Substitutions in a nanobody against a tetratricopeptide repeat protein

The target is a tetratricopeptide repeat-containing protein from Gammaproteobacteria.

Target sequence: MATSKRVLGTEHPNTLANLNNLAGLYQAQGRYGEAEPLYQSILASRERVLGAEHPDTLLSLNNLAGLYYTQDRYSEAEPLFQRALAVSKRVLGDEHPYTIASLSGLAELYRKQEL

Starting nanobody, numbered sequentially along the chain: QVQLVESGGGLVQAGGSLRLSCAASGLTGGFWLVGWFRQAPGKEREFVAAINWRGSTYYADSVKGRFTISRDNSKNTQYLQMNSLKPEDTAVYYCAAIPLFGGSDDGNGLYWGQGTQVTVSS

A model of the two together, with the target as the first chain:
Amino acid sequence: MATSKRVLGTEHPNTLANLNNLAGLYQAQGRYGEAEPLYQSILASRERVLGAEHPDTLLSLNNLAGLYYTQDRYSEAEPLFQRALAVSKRVLGDEHPYTIASLSGLAELYRKQEL
Amino acid sequence: QVQLVESGGGLVQAGGSLRLSCAASGLTGGFWLVGWFRQAPGKEREFVAAINWRGSTYYADSVKGRFTISRDNSKNTQYLQMNSLKPEDTAVYYCAAIPLFGGSDDGNGLYWGQGTQVTVSS
Repeated sequence: MATSKRVLGTEHPNTLANLNNLAGLYQAQGRYGEAEPLYQSILASRERVLGAEHPDTLLSLNNLAGLYYTQDRYSEAEPLFQRALAVSKRVLGDEHPYTIASLSGLAELYRKQEL
Repeated sequence: QVQLVESGGGLVQAGGSLRLSCAASGLTGGFWLVGWFRQAPGKEREFVAAINWRGSTYYADSVKGRFTISRDNSKNTQYLQMNSLKPEDTAVYYCAAIPLFGGSDDGNGLYWGQGTQVTVSS
């Protein structure tokens, strides 16, 4: 069957939001292998288009880290949570919701590794 | 769709107590951090307390020992028990939900309730 899928403008904001929603749907269904490449593509596009410190880029970092975390892929999750936390603290502040969320994610990752 | 509805605000004398509730709907999939933020007139919104999917709690220094966040899994509801209230605690209190691991179906990374007023008189 010939592919009819258009090459989406992966850097367009609406396209990235739709891909993120699709990745989230796959993850909710336990389809991690289908979600991972989407989250990776979204992160890369947002890093290039919006920059490494943009809130949407931080959301993408946490989403990919979370995907790895739920699969017990701690060595892949940890650097993403660490980066999201460090950037959120510097750019958004210690009390920003994204900072608290990244801190919580990283703390729970370390707890699971100790067990 | 994620919806957060706060209740339990009101007027109370200094030293008194209030219990805020946040009823949540639409929190599907993923792991969620839920919590409370507050905003006094002329000030920035500030963190108060949060609780994650494992029950780990986080508190701002200004409320430690006086406020307790908890949740009731059977009611999809979080609570903020506020004891030993001070006039400085006067603010609009907002419930918040933050998906940690892809819990949003609309691409948003942060959801807010409409707020509930807490007024502490001296």

Every structure and every effect on binding described here comes from computation, not from experiment.

The first mutant combines A50P in CDR2 with F101H in CDR3. Its predicted engagement of the target is greatly reduced relative to the starting design, and it cannot be placed reliably on the target. Binder A50 only grazes target I100, whereas binder F101 rests against target G66, Y69 and F81 and hydrogen-bonds through its backbone to Q27. A more polar ring may suit that patch poorly, or proline may distort CDR2.

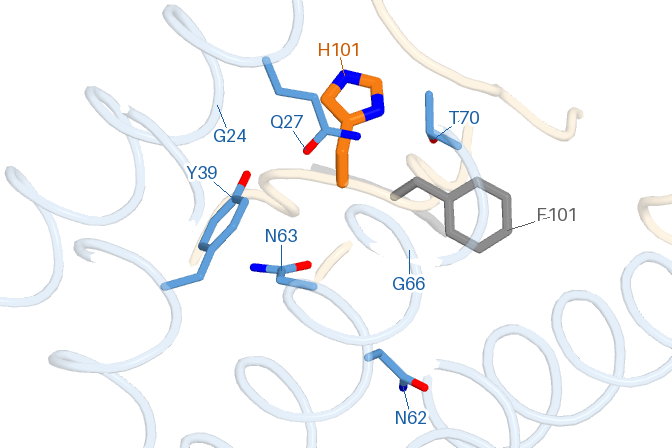
F101H near target Q27, N63, G66 and T70, with the old side chain in gray, the new one in orange and target residues in blue. The close-ups each come from a single predicted structure, whose polar contacts are dashed; the text follows the consensus of the predictions, so the two can differ.

A50N with D105W in CDR3 is predicted to be strongly affinity-reducing, again without a dependable binding geometry. In the starting design, the backbone of binder D105 hydrogen-bonds to target N21. Tryptophan could in principle keep that bond, but it removes a charge and adds considerable bulk. Its effect cannot be separated from that of A50N.

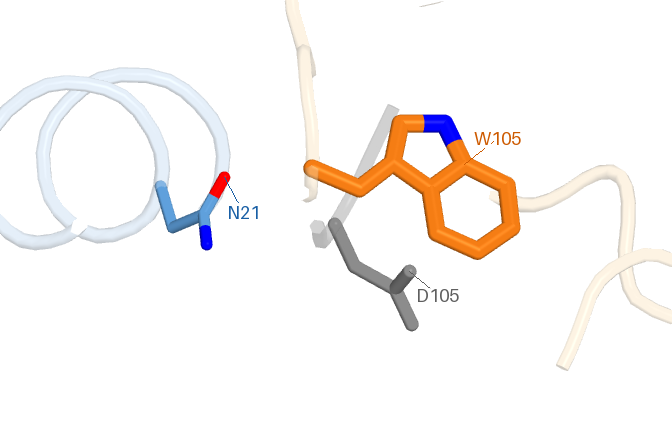
D105W beside target N21.

If W53I and Y58A in CDR2 and D106N in CDR3 are made, the binder is expected to bind far worse. No convincing complex emerges. Binder W53 lies against target Y69 and E108, and binder Y58 against target S104, so this mutant plausibly suffers from losing both aromatic surfaces. Binder D106 has only marginal contact with target N21.

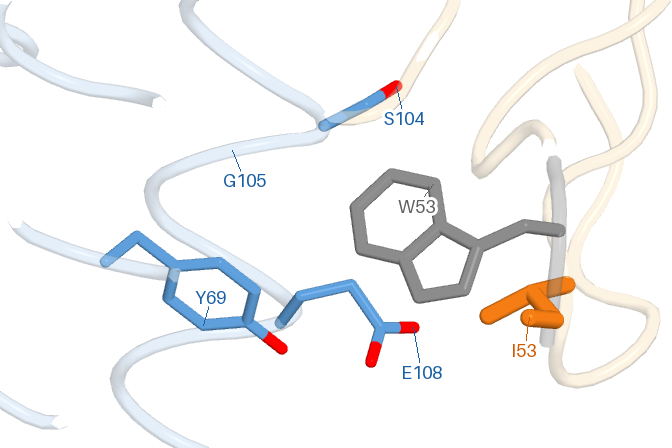
W53I with target Y69, S104, G105 and E108.

The mutant with F31T in CDR1, S56D in CDR2 and L110E in CDR3 falls far short of the running best in predicted binding, and its position on the target is uncertain. Binder F31 originally touches target T70, S56 hydrogen-bonds to target E108, and L110 covers target P97. Placing one acid beside a glutamate and another against a nonpolar proline ring could both be costly.

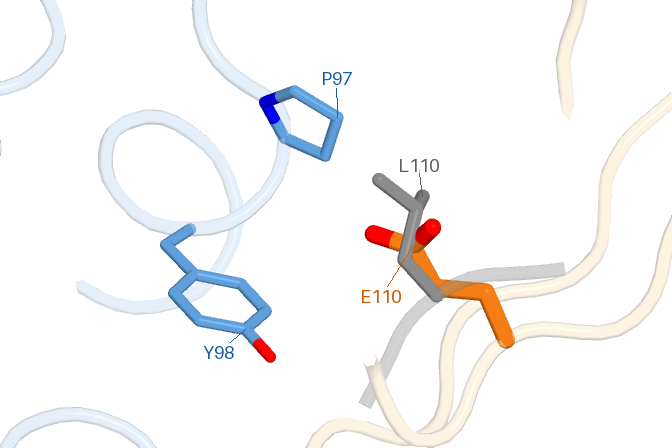
L110E beside target P97 and Y98.

The thing to know about F101I with L110I is that the pair leaves the predicted interaction about as strong as before. Binder I101 touches target Q27, G66 and T70, giving up Y69, F81 and the backbone bond to Q27. Neighboring binder L100 leaves target A101 and takes over Y69 and F81, while I110 stays on target P97. One hydrophobic residue appears to compensate for another. The starting design remains the running best.

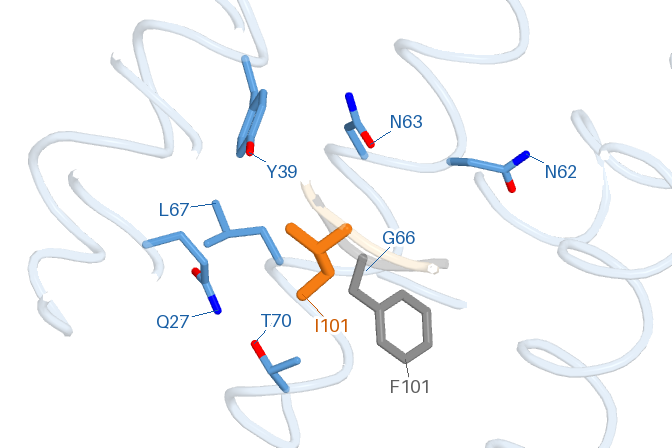
F101I among target Q27, N63, G66 and T70.

With G102Y and D105E, both in CDR3, predicted engagement is reduced. Binder Y102 keeps the glycine's backbone bond to target N63, adds contact with N20, N21 and G24, and hydrogen-bonds to N21. Binder E105 trades its backbone bond to N21 for a hydrogen bond to target N20 and a salt bridge with R46. However, binder I98 and L100 lose target A101, and binder F101 loses target F81. New contacts may not repay a disturbance to the rest of the loop.

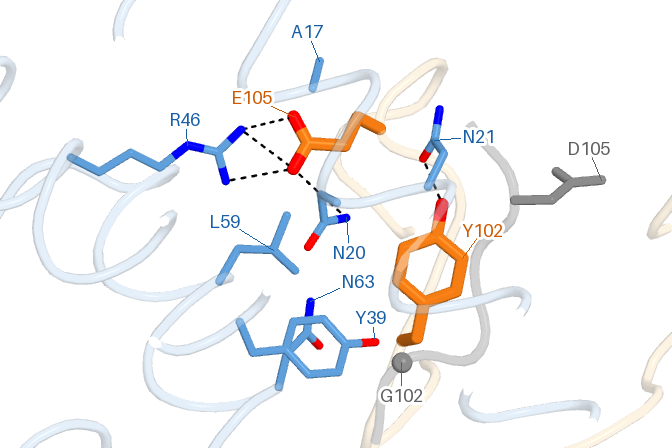
G102Y and D105E with target N20, N21, R46 and N63.

Y58F in CDR2, together with L100N and L110Y in CDR3, is predicted to be affinity-enhancing. Binder F58 adds target A107 to its contact with S104. Binder N100 still touches target A101, as leucine did, but now hydrogen-bonds to that residue's backbone and to target S104. Binder Y110 spreads beyond target P97 onto H96 and Y98. A compact amide seems to suit the helix's polar groups, and a broad ring the surface around the proline, though no substitution is isolated. All three carry forward into the new running best.

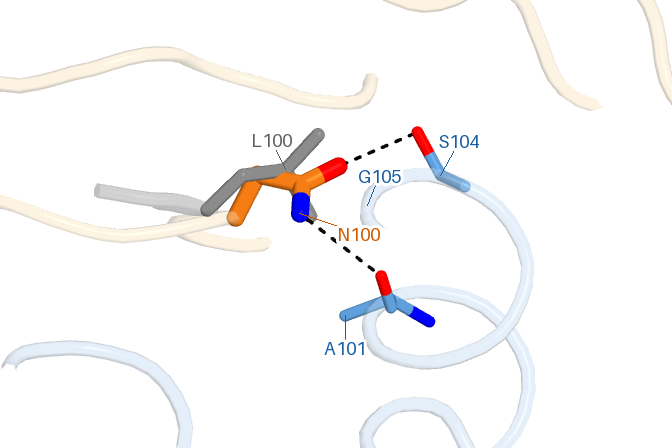
L100N with target A101, S104 and G105.

If P99R and G107S are added in CDR3, the binder is expected to bind better. Position 99 only brushes target A101 before and after, and position 107 has no lasting contact either way. Elsewhere, binder N108 gains a backbone bond to target Y98, and binder L33 in CDR1 shifts from target I100 to A101 and S104. The new side chains' contacts do not explain the gain, which may come from loop shape. Both substitutions join the running best.

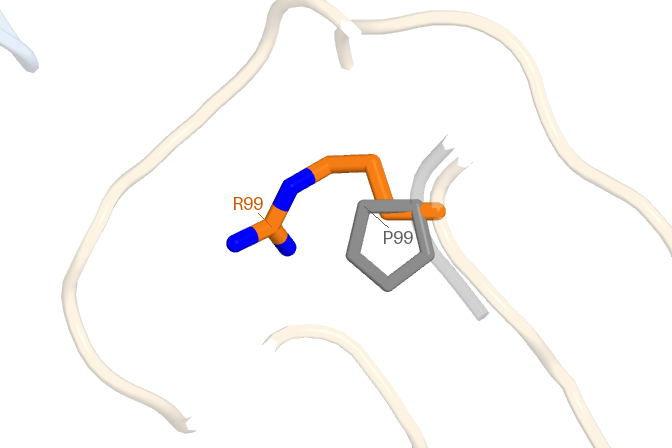
P99R, with no target residue close enough to be drawn.

The mutant with G103V and D105S in CDR3 underperforms the running best in modelled binding. Binder V103 gains backbone bonds to target N20 and N63 and touches L59, where glycine made little contact. But binder D105 by now forms a salt bridge with target R46 and leans on N20. Serine loses these interactions, keeping the backbone bond to N21 and touching A17. The lost charge pairing may outweigh the gains.

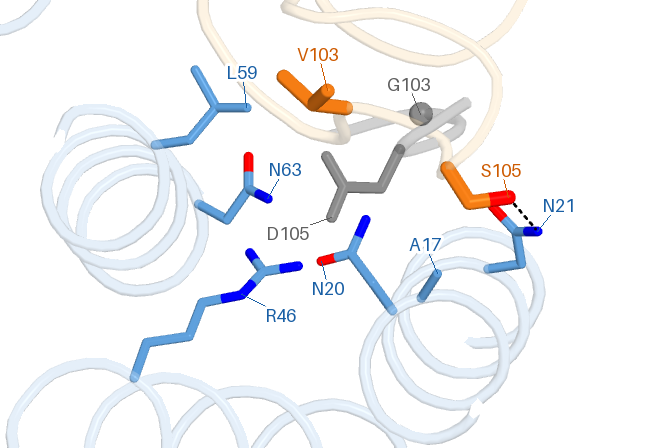
G103V and D105S with target N20, N21, R46, L59 and N63.

F101Y with D106S weakens the predicted interaction. Binder Y101 retains target G66, T70 and F81 but exchanges Y69 for N62, and binder W53 also loses Y69. Binder S106, in place of a largely unengaged aspartate, reaches target P55 and Y98 and hydrogen-bonds to D56. The added hydroxyl at 101 may fit the hydrophobic patch poorly, although the altered loop could also be responsible.

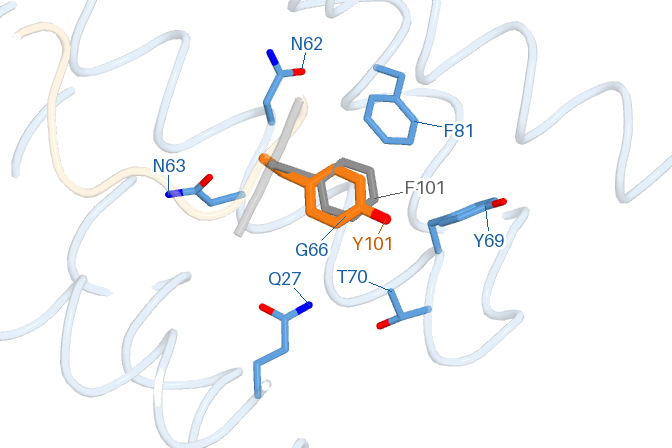
F101Y among target N62, G66, Y69, T70 and F81.

Combining W53I and R54W in CDR2 with D105W greatly reduces predicted engagement. Binder I53 makes no steady contact. W54 takes over target Y69 and touches E108, but lacks the arginine's salt bridge to it, and binder N52 loses E108 too. Binder W105 keeps the backbone bond to target N21 and reaches L59 but cannot pair with R46. Large nonpolar surfaces appear to be poor replacements for these polar interactions.

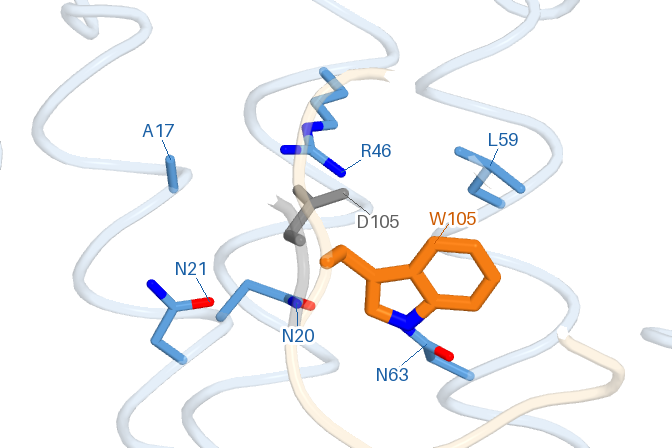
D105W with target N20, N21, R46 and L59.

F58L with F101K is predicted to be strongly affinity-reducing, and the mutant has no trustworthy placement. In the running best, binder F58 covers target L103, S104 and A107, while F101 contacts target G66, Y69, T70 and F81. Lysine would bring a charge into that largely nonpolar patch, a likely penalty alongside the loss of the ring at 58.

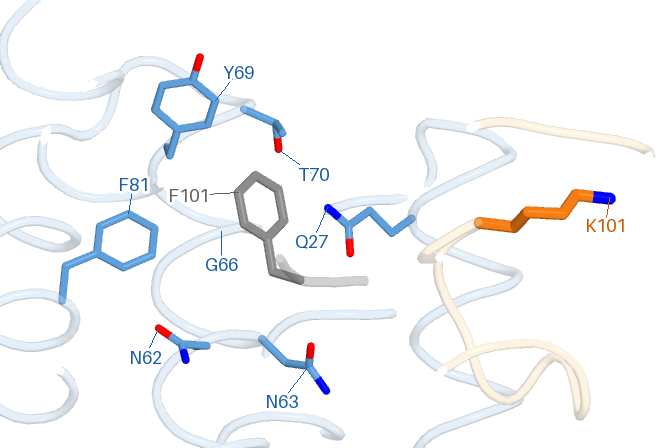
F101K, laid onto the earlier design's pose, near target G66, Y69, T70 and F81.

If W53M, N100F and the CDR3 substitution S104Q are made, the binder is expected to bind far worse. Methionine at 53, like isoleucine, fails to hold target Y69 and E108. Binder F100 touches target A101 and G105 but cannot make asparagine's side-chain hydrogen bonds. Binder Q104 loses the serine's hydrogen bond to target N21. Any of these losses could contribute.

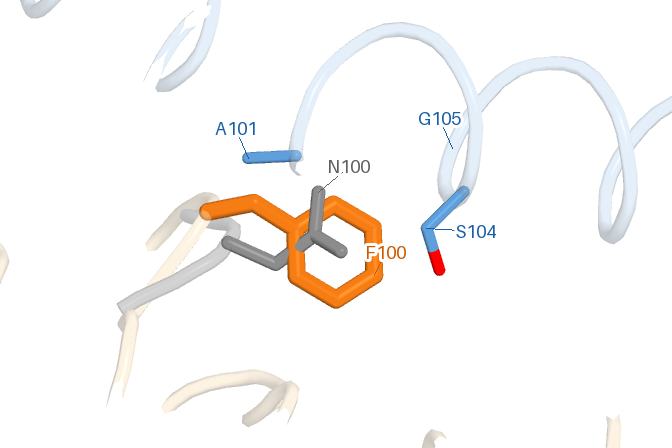
N100F with target A101, S104 and G105.

The mutant with F31V and S104G outperforms the running best in predicted binding. Binder V31 gives up phenylalanine's contact with target T70, and binder G104 gives up serine's bond to target N21. Meanwhile, binder D106 takes over from D105 in touching target N20 and pairing with R46. The contacts alone do not account for the improvement, but glycine may let CDR3 settle more comfortably. Both substitutions are kept in the running best.

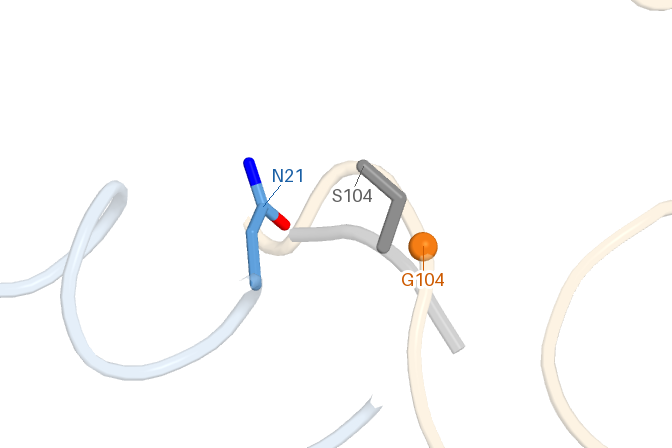
S104G beside target N21.

N100Y with Y110L greatly weakens the predicted interaction. Binder Y100 touches target N62, F81, A101, S102 and G105 and bonds to the backbone of S102, but asparagine's bonds to target A101 and S104 disappear. Binder L110 keeps target P97 and Y98 while losing H96, and binder D106 loses its salt bridge with target R46. As with phenylalanine, a ring at 100 may be too bulky for the loop's preferred arrangement.

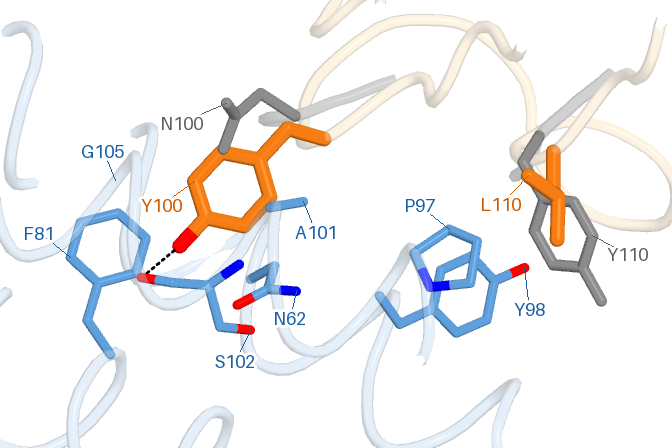
N100Y and Y110L with target N62, F81, P97, Y98, A101 and S102.

With S56Y and G103N, predicted engagement is greatly reduced. Binder Y56 lies against target A107 and R111 but forfeits serine's hydrogen bond to E108. Binder N103 presses against target N21 and G24, where glycine made little contact. Both mutants that change E108's serine partner fare badly, as does this second attempt at a side chain on 103, suggesting that small residues suit these sites.

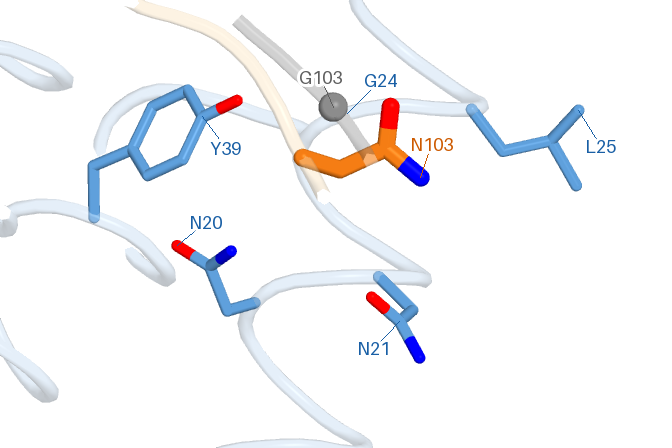
G103N with target N20, N21, G24 and Y39.

R54Y with F58L is predicted to be affinity-reducing. Binder Y54 keeps the arginine's contact with target E108 and adds Y69, but L58 holds only target L103, losing S104 and A107. Binder N52 also loses its hydrogen bond to target S104, and framework residue F47 loses some contact with target E95. Leucine seems too small to cover this stretch of helix. The milder decline than with F58L and F101K suggests that lysine contributed there.

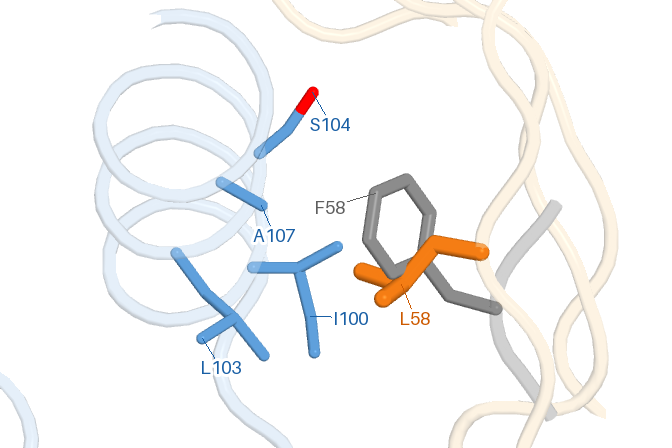
F58L with target I100, L103, S104 and A107.

If N52Y, W53F and F58I are made in CDR2, the binder is expected to bind far worse. The model finds no reliable arrangement for the complex. Tyrosine probably cannot reproduce the hydrogen bonds from binder N52 to target S104 and E108, while the other substitutions shrink the surfaces meeting target Y69 and the helix around L103.

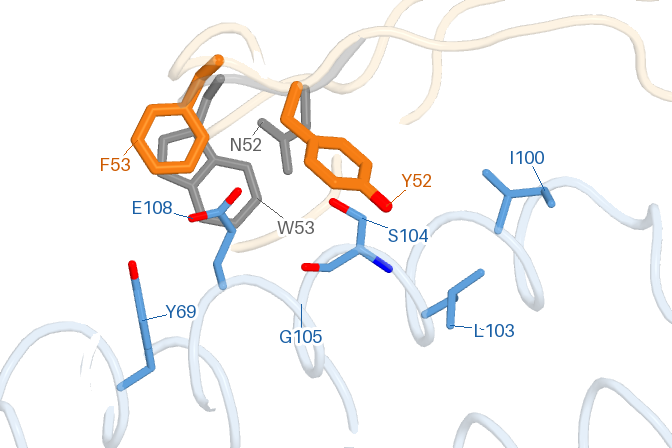
N52Y and W53F, laid onto the earlier design's pose, near target Y69, L103, S104 and E108.

The best design overall carries F31V, Y58F, P99R, L100N, S104G, G107S and L110Y. Its modelled interface is confident, and it is predicted to bind far better than the starting nanobody.

Final sequence: QVQLVESGGGLVQAGGSLRLSCAASGLTGGVWLVGWFRQAPGKEREFVAAINWRGSTFYADSVKGRFTISRDNSKNTQYLQMNSLKPEDTAVYYCAAIRNFGGGDDSNGYYWGQGTQVTVSS

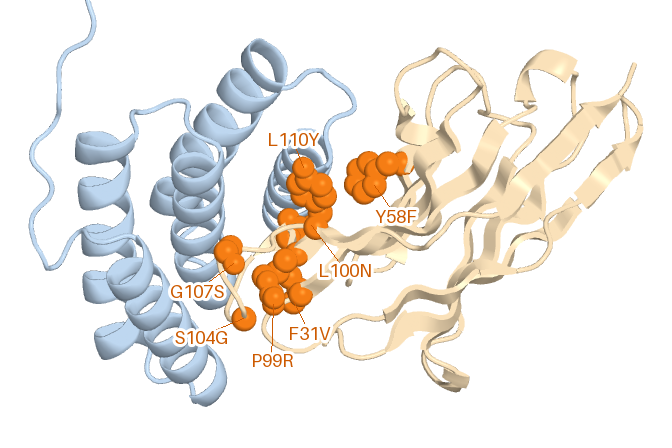
The whole final complex, with the target in pale blue, the binder in pale orange and side chains that differ from the start as orange spheres.

The predictions favor a binder that combines hydrophobic cover with compact hydrogen-bonding residues along the target helix from P97 to E108. Binder L33, F47 and F58 cover its I100, A101, L103 and A107, while N52, S56 and N100 bond to its E108, S104 and A101 backbone. Target P97 is surrounded by binder F37, I98, W112 and Y110, whose ring also reaches H96 and Y98.

The target patch at G66, Y69 and F81 favors a nonpolar residue at binder 101, either phenylalanine or, with some rearrangement, isoleucine. Tryptophan at binder 53 is favored against target Y69 and E108. Near target N20, N21 and N63, the preferred CDR3 has glycines at 102 to 104 and an aspartate within reach of target R46.

The predictions argue against polar or charged residues at binder 101, large rings at 52, 56, 100 or 105, smaller residues at 53 or aliphatic ones at 58, and an added acid beside target E108 or P97. Because every mutant combines substitutions, these preferences are inferences, and they favor preserving well-matched interactions over simply adding contacts.